# Reshaping an antibody against a DUF1799 protein

Our target is a DUF1799 domain-containing protein from Oxalobacter. The site is largely helical, mixing charged and hydrophobic side chains, with strand and loop residues alongside.

Target sequence: MRQDADDFLVWPENMETVGLFLSLETQWMMSNGLSGCFHVGLSYPALETAMRLMEIPDKPEMFKRIRVMELAALEVFDKKLKEVKNGR

Starting antibody Fv: VH: QVQLQQPGAELVKPGASVKLSCKASGYTFTSDLMHWVKQRPGRGLEWIGRIDPKSGVTAYNEKFKSKATLTVDKPSSTAYMALSSLTSADSAVYYCARASIPDYFALDYWGQGTTLTVSS VL: QAVVTQESALTTSPGETVTLTCRSSTGAVKDYDYANWVQEKPDHLFTGLIGGTSHRLPGVPARFSGSLIGDKAALTITGGQTEDEAIYFCALDYKPAMVFGGGTKLTVL

This is the structural model for those sequences.
């Protein structure tokens, strides 16, 4: 399954946020459900480490932006999971 | 003004199910998350779970995963929590609380709570 | 299972500064634990105060502030008032679960 970061529209002023989000593609926490493994959310310790290494100046604001992208990604993951369950 | 309206009380028998409601008004229902919280007699608060009303995506406290089911009805701006196989341990006050995404996901507005009594 | 610990009770006087703390059993509280502070007044009246560790919600009096102090999240009331007598809960986001502390009863004499 393709990483859902590709599903987001990118504006020039959002490139740093998208770059950070994409850097975390291997840091998703997973759980088990009725249709198999599903995404729970990003590892926030990993996000903090990445923000520190990238020298993000407003970490609370960037963290909030990443959480918004996380919610959008979770919606996409949920739709794909439901499509498999319904045989679509 | 943001308001979350909950019924004041529910009386149910052990073994039954109940569906608690939380009607939201004063904001765009699908723009923020809805949380559910249990308060037992005394003081403790337990987080039950959350739902994103836009997508229907949920997350649950493992303790409540088999007890609670969160849903929404977008047209009526109403969040629901269904509780199954009720026992006296489920007697508590249950709150819905909004998590405001612009305000760093803070639990800013709470319902008045529904007092659930599970009694023979 | 993570446990969030708060002082069970604190007493202050009008005009005094008081600090409530929120400790995590898993280690030092970090900004990404997104400490949330909520006030409960009589008859189950809950009001949010702070989110994201330090973000004061619109309409919350400026005397309320959130921070990290040492290993704990903290709610500081600078110049407390009699109306601040309430129970204060903190919550930490441990993903997937949010965990509330036991609450601190603040008495203002």

Every structure and binding change here is a computer's prediction, not a laboratory observation. H: and L: mark the antibody's heavy and light chains, each numbered sequentially; unprefixed residues are the target's. Each mutant is built on, and compared with, the incumbent, our best design so far.

## 1. L:Y32P

L:Y32, in CDR-L1, rests against Y44, P45, E48 and F63. What's the verdict on proline here?

Prediction: Strongly unfavourable, with much weaker binding expected. No reliable pose emerges. Proline removes a broad aromatic surface and may also distort the loop.

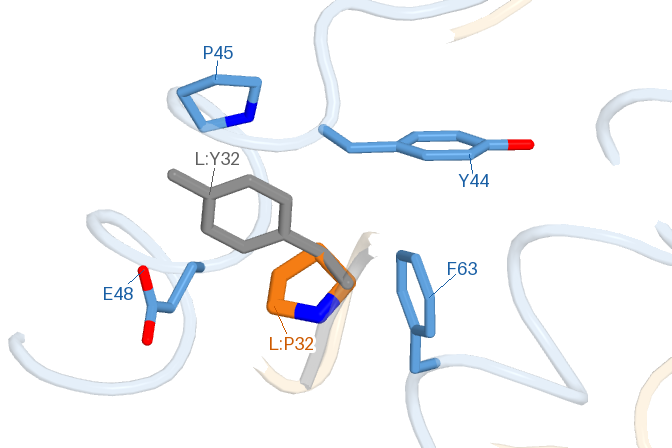
L:Y32P overlaid on the earlier pose, with the old side chain gray, the new one orange, and target residues Y44, P45, E48 and F63 blue. These views use one predicted model apiece and draw its polar contacts as dashes; a bond that most other predictions lack is treated as absent in the text.

## 2. H:F105Y and L:D93E

H:F105, in CDR-H3, touches R67 and L71, while L:D93, in CDR-L3, forms a salt bridge with R67. If the incumbent acquires both swaps, which way does binding move?

Prediction: Sharply downward, most likely, and the pose is uncertain. Both swaps add bulk near R67, perhaps crowding it, but we cannot separate their effects.

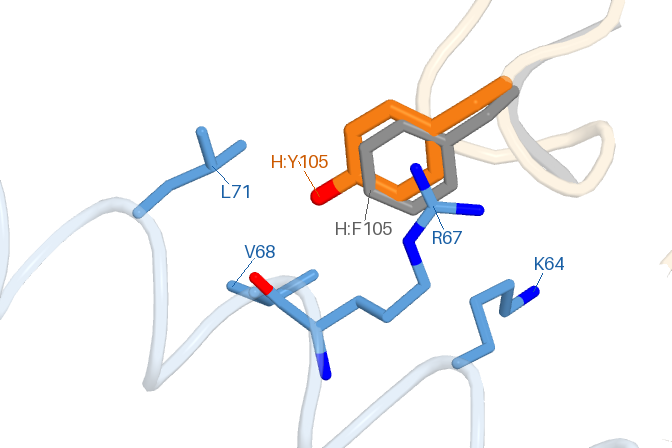
H:F105Y overlaid on the earlier pose beside K64, R67, V68 and L71.

## 3. H:P102D

H:P102, in CDR-H3, hydrogen-bonds to K64 through its backbone. Is an aspartate mutant worth pursuing?

Prediction: Yes, it should bind better, and it becomes the incumbent. The backbone bond persists, and L:K95 gains contact with V40. An acid may suit the positive K64, although no new salt bridge appears.

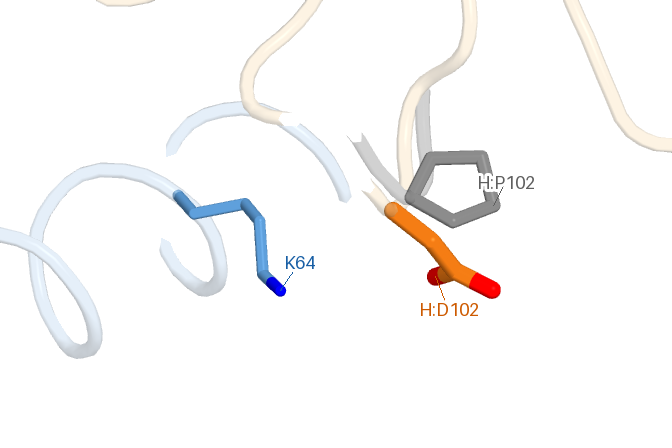
H:P102D beside K64.

## 4. H:F105L and L:Y32L

H:F105 meets R67 and L71; L:Y32 covers Y44, P45, E48 and F63. What's the verdict on turning both rings into leucine?

Prediction: Unfavourable, with far weaker modelled binding and no dependable pose. Hydrophobicity alone may not replace a flat ring at one or both positions.

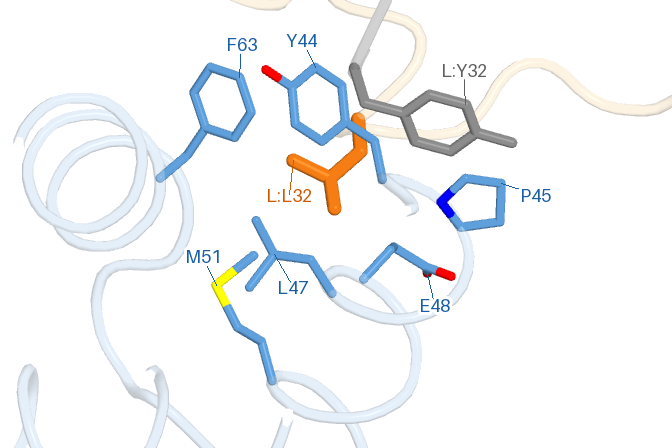
L:Y32L among Y44, P45, E48 and F63.

## 5. H:F105E, L:Y34W and L:K95Y

H:F105 touches R67 and L71, and L:Y34 touches F63 and R67. L:K95 lies along M29, V40, G41 and Y44, hydrogen-bonds to Y44 and the L42 backbone, and pairs with E70. Where would these three swaps send binding?

Prediction: Far downward, most likely. Without a trustworthy pose, contacts cannot tell us which swap is responsible.

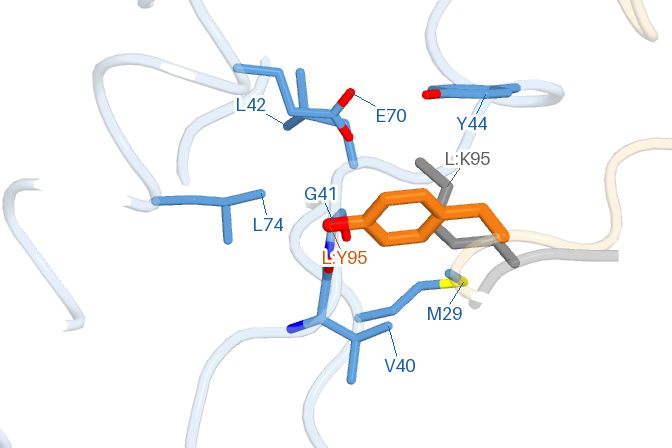
L:K95Y overlaid on the earlier pose near M29, V40, Y44 and E70.

## 6. L:K30R

L:K30, in CDR-L1, has no lasting target contact. Is arginine worth pursuing?

Prediction: Not for binding, which is computed to stay about level, so the incumbent stands. Arginine only grazes E48, apparently too lightly to matter.

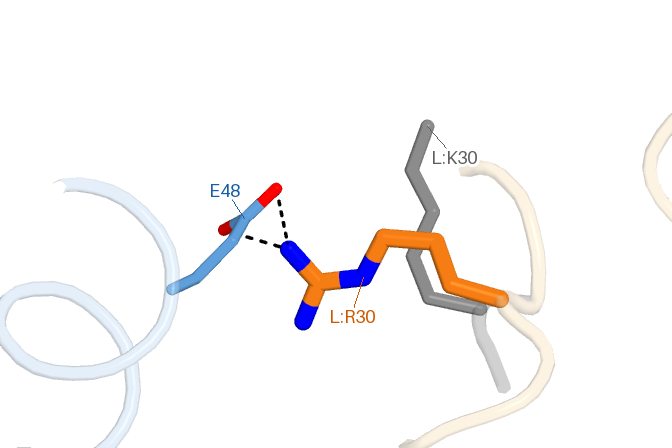
L:K30R near E48, with the old binder overlaid on the new pose.

## 7. L:P96E

L:P96, in CDR-L3, sits against V40 on a target strand. What's the verdict on glutamate?

Prediction: Very unfavourable, with much weaker binding expected. The mutant cannot be placed reliably. An acid may be unwelcome beside this hydrophobic patch.

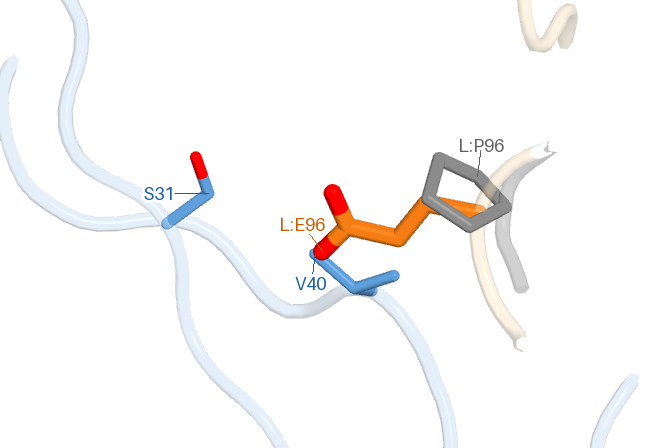
L:P96E overlaid on the earlier pose beside target S31 and V40.

## 8. H:V57H, H:F105Y and L:Y32M

H:V57, in CDR-H2, touches D78. H:F105 meets R67 and L71, and L:Y32 covers the patch around Y44. Suppose we make all three swaps: which way does binding go?

Prediction: Steeply downward, most likely, with no settled pose. Two of these positions also change in earlier losing mutants, so we learn little about histidine itself.

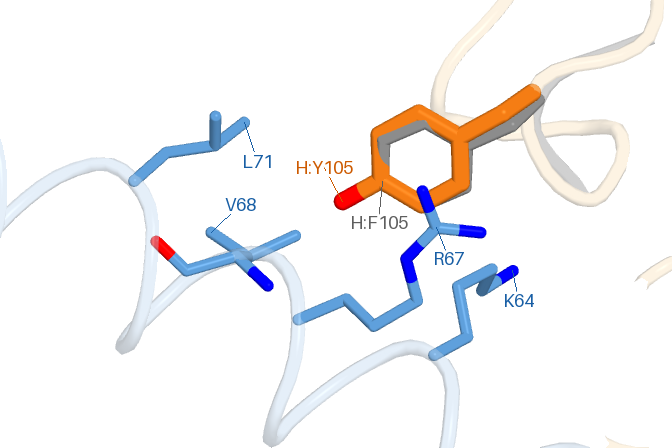
H:F105Y overlaid on the earlier pose near K64, R67, V68 and L71.

## 9. H:S55K, H:I101V and L:Y34F

H:S55 contacts E75, H:I101 brushes K64, V68 and L71, and L:Y34 leans on F63 and R67. Is this mutant worth pursuing?

Prediction: No, it is expected to bind far worse. Lysine near E75 sounds attractive, and the other swaps look mild, but the pose is too uncertain to explain the loss.

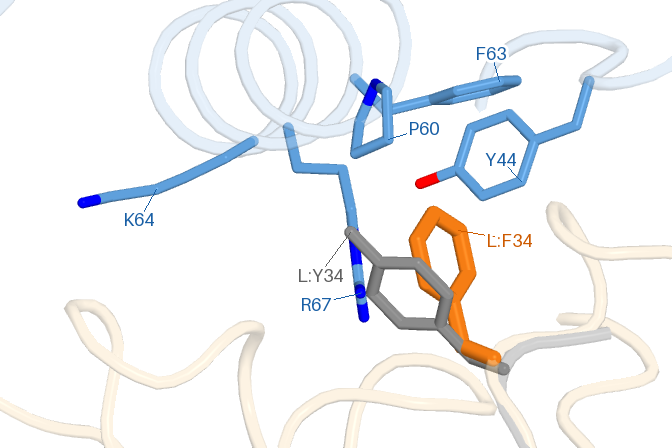
L:Y34F among Y44, P60, F63, K64 and R67.

## 10. L:K95G and L:P96R

L:K95 has its extensive network, including the E70 salt bridge, while L:P96 touches V40. What's the verdict on changing these neighbours together?

Prediction: Favourable: modelled binding improves, and both swaps join the incumbent. L:G95 only skims Y44 and R67, while L:R96 reaches M29 as well as V40. Glycine may let the loop settle so that arginine's long side chain lies against this patch, though neither swap is tested alone.

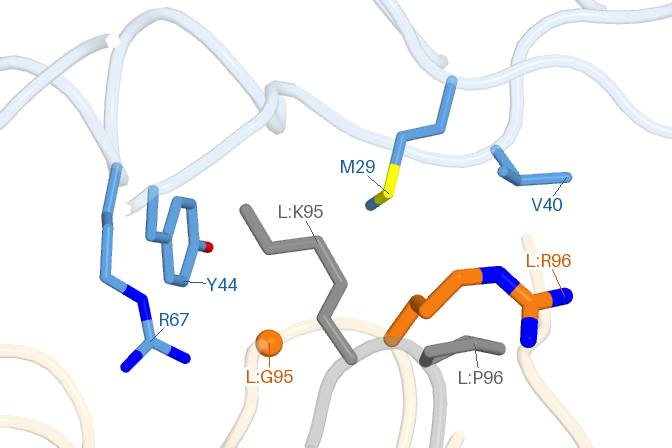
L:K95G and L:P96R near M29, V40, Y44 and R67, with the old binder overlaid on the new pose.

## 11. H:S31D, L:Y34L and L:R96Y

H:S31, in CDR-H1, makes no consistent contact. L:Y34 touches F63 and R67 and hydrogen-bonds to the K64 backbone; L:R96 lies on M29 and V40. Where would binding move with these swaps?

Prediction: Upward, most likely, and all three carry forward. H:D31 brushes M1 and R2, L:L34 still meets F63 and R67 without the hydrogen bond, and L:Y96 covers M29 and V40. Elsewhere, H:K54 gains a salt bridge to D4 and H:V57 reaches E75, while H:Y104 loses its bond to E61 and H:F105 leaves L71. Engaging the target's N-terminus may help, as may a ring on the strand patch; no single swap earns the credit.

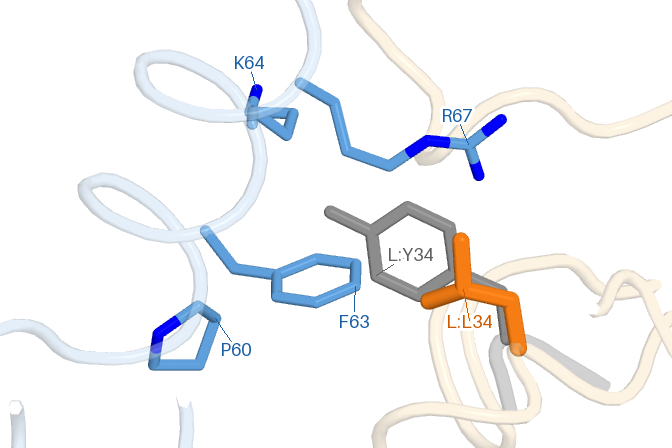
L:Y34L beside P60, F63, K64 and R67.

## 12. H:A99S and L:Y32D

H:A99, in CDR-H3, has no stable contact, whereas L:Y32 still spans Y44, P45, E48 and F63. Is this pair worth pursuing?

Prediction: No, it should bind worse. H:S99 remains unengaged, and L:D32 keeps only Y44 and F63, although H:Y104 regains its bond to E61. Reduced coverage and repulsion from E48 are plausible causes.

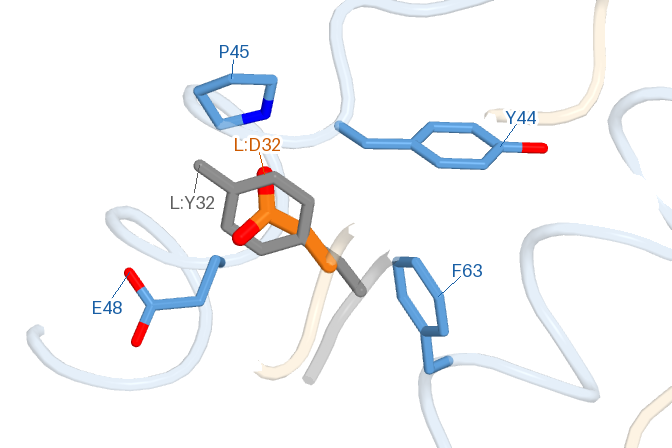
L:Y32D beside Y44, P45, E48 and F63.

## 13. H:F105N

H:F105 now rests on R67. What's the verdict on asparagine?

Prediction: Unfavourable, with weaker computed binding. H:N105 hydrogen-bonds to R67, but that apparently cannot replace the ring's packing. Because this swap comes alone, it is direct evidence that the position matters.

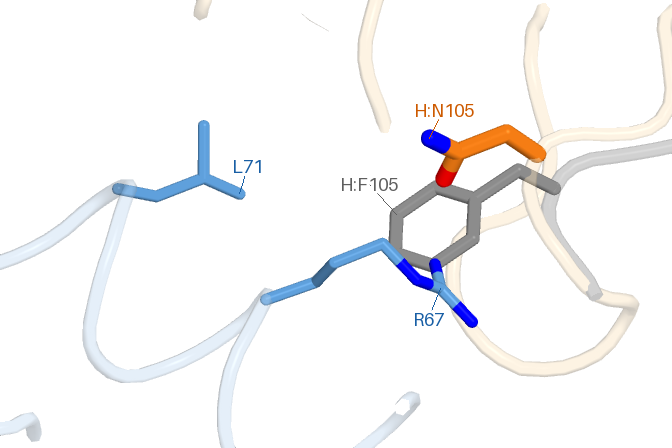
H:F105N near R67 and L71.

## 14. H:S55M and L:Y32R

H:S55 touches E75, and L:Y32 holds Y44, P45, E48 and F63. If the incumbent takes both swaps, where does binding head?

Prediction: Downward, most likely. H:M55 adds A72, and L:R32 forms a salt bridge with E48 but loses F63. H:D52 reaches L71 and H:I101 reaches V68, while H:V57 leaves D78. The new contacts may not repay the loss of tyrosine's ring.

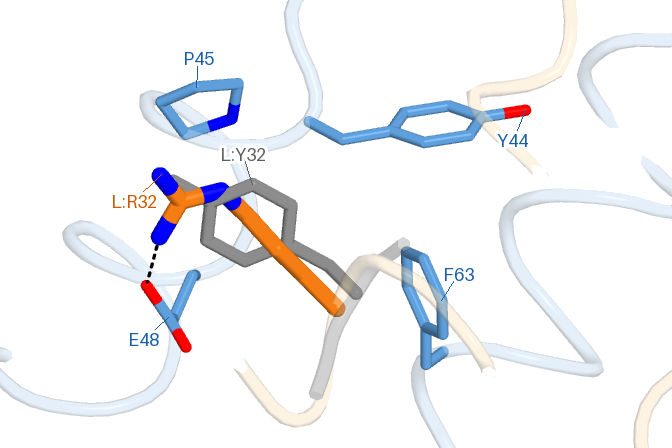
L:Y32R beside Y44, P45, E48 and F63.

## 15. L:L34M

L:L34, in CDR-L1, nestles against F63 and R67. Is methionine worth pursuing?

Prediction: Not for binding, which is expected to be about unchanged, so leucine stays. L:M34 keeps F63 but drops R67, suggesting some latitude at this position.

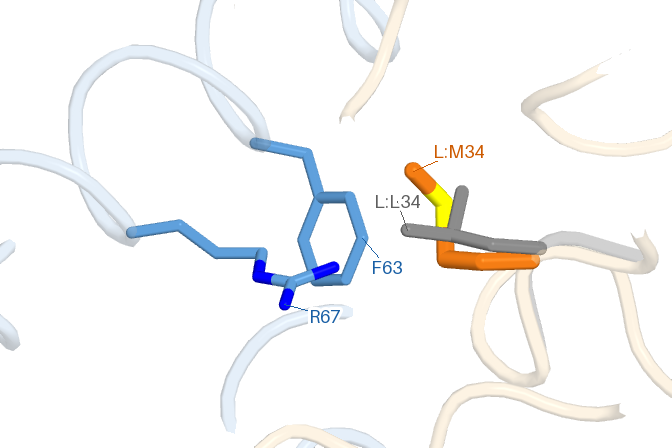
L:L34M beside F63 and R67.

## What does this target want?

The best design is mutant 11, predicted to bind far better than the start, with moderate confidence in its interface. Relative to the start, it carries H:S31D, H:P102D, L:Y34L, L:K95G and L:P96Y.

Final sequence: VH: QVQLQQPGAELVKPGASVKLSCKASGYTFTDDLMHWVKQRPGRGLEWIGRIDPKSGVTAYNEKFKSKATLTVDKPSSTAYMALSSLTSADSAVYYCARASIDDYFALDYWGQGTTLTVSS VL: QAVVTQESALTTSPGETVTLTCRSSTGAVKDYDLANWVQEKPDHLFTGLIGGTSHRLPGVPARFSGSLIGDKAALTITGGQTEDEAIYFCALDYGYAMVFGGGTKLTVL

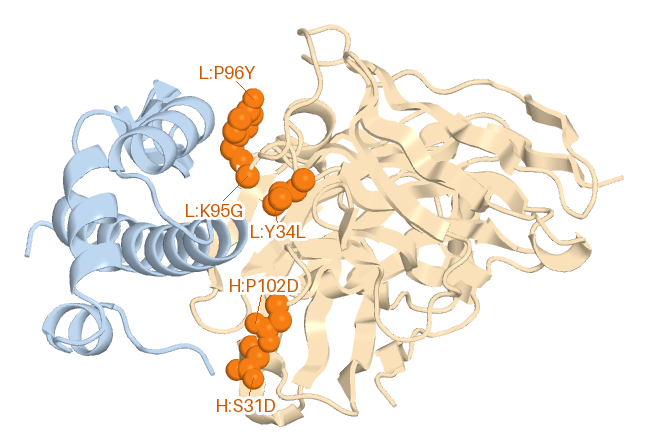
The final complex, with the target pale blue, the binder pale orange and side chains that differ from the start as orange spheres.

The predictions favour aromatic rings against the helices: L:Y32 on Y44, P45, E48 and F63, and H:F105 on R67. Every mutant altering either fares worse, though most carry other swaps too. Around them, the model favours aspartate at H:102 near K64 and accepts leucine or methionine at L:34 against F63. The salt bridge from L:D93 to R67 persists, as does H:Y104 against P60 and K64, but neither is tested alone.

At the edges, the favoured combination puts glycine at L:95 beside a large side chain at L:96 that covers M29 and V40. The heavy chain pairs H:D52 with R2 and H:K54 with D4, while H:L33, H:S55 and H:V57 line the stretch from L71 to D78.

The predictions argue against glutamate at L:96, at least beside L:K95, and against trading the rings of L:Y32 or H:F105 for a salt bridge or hydrogen bond.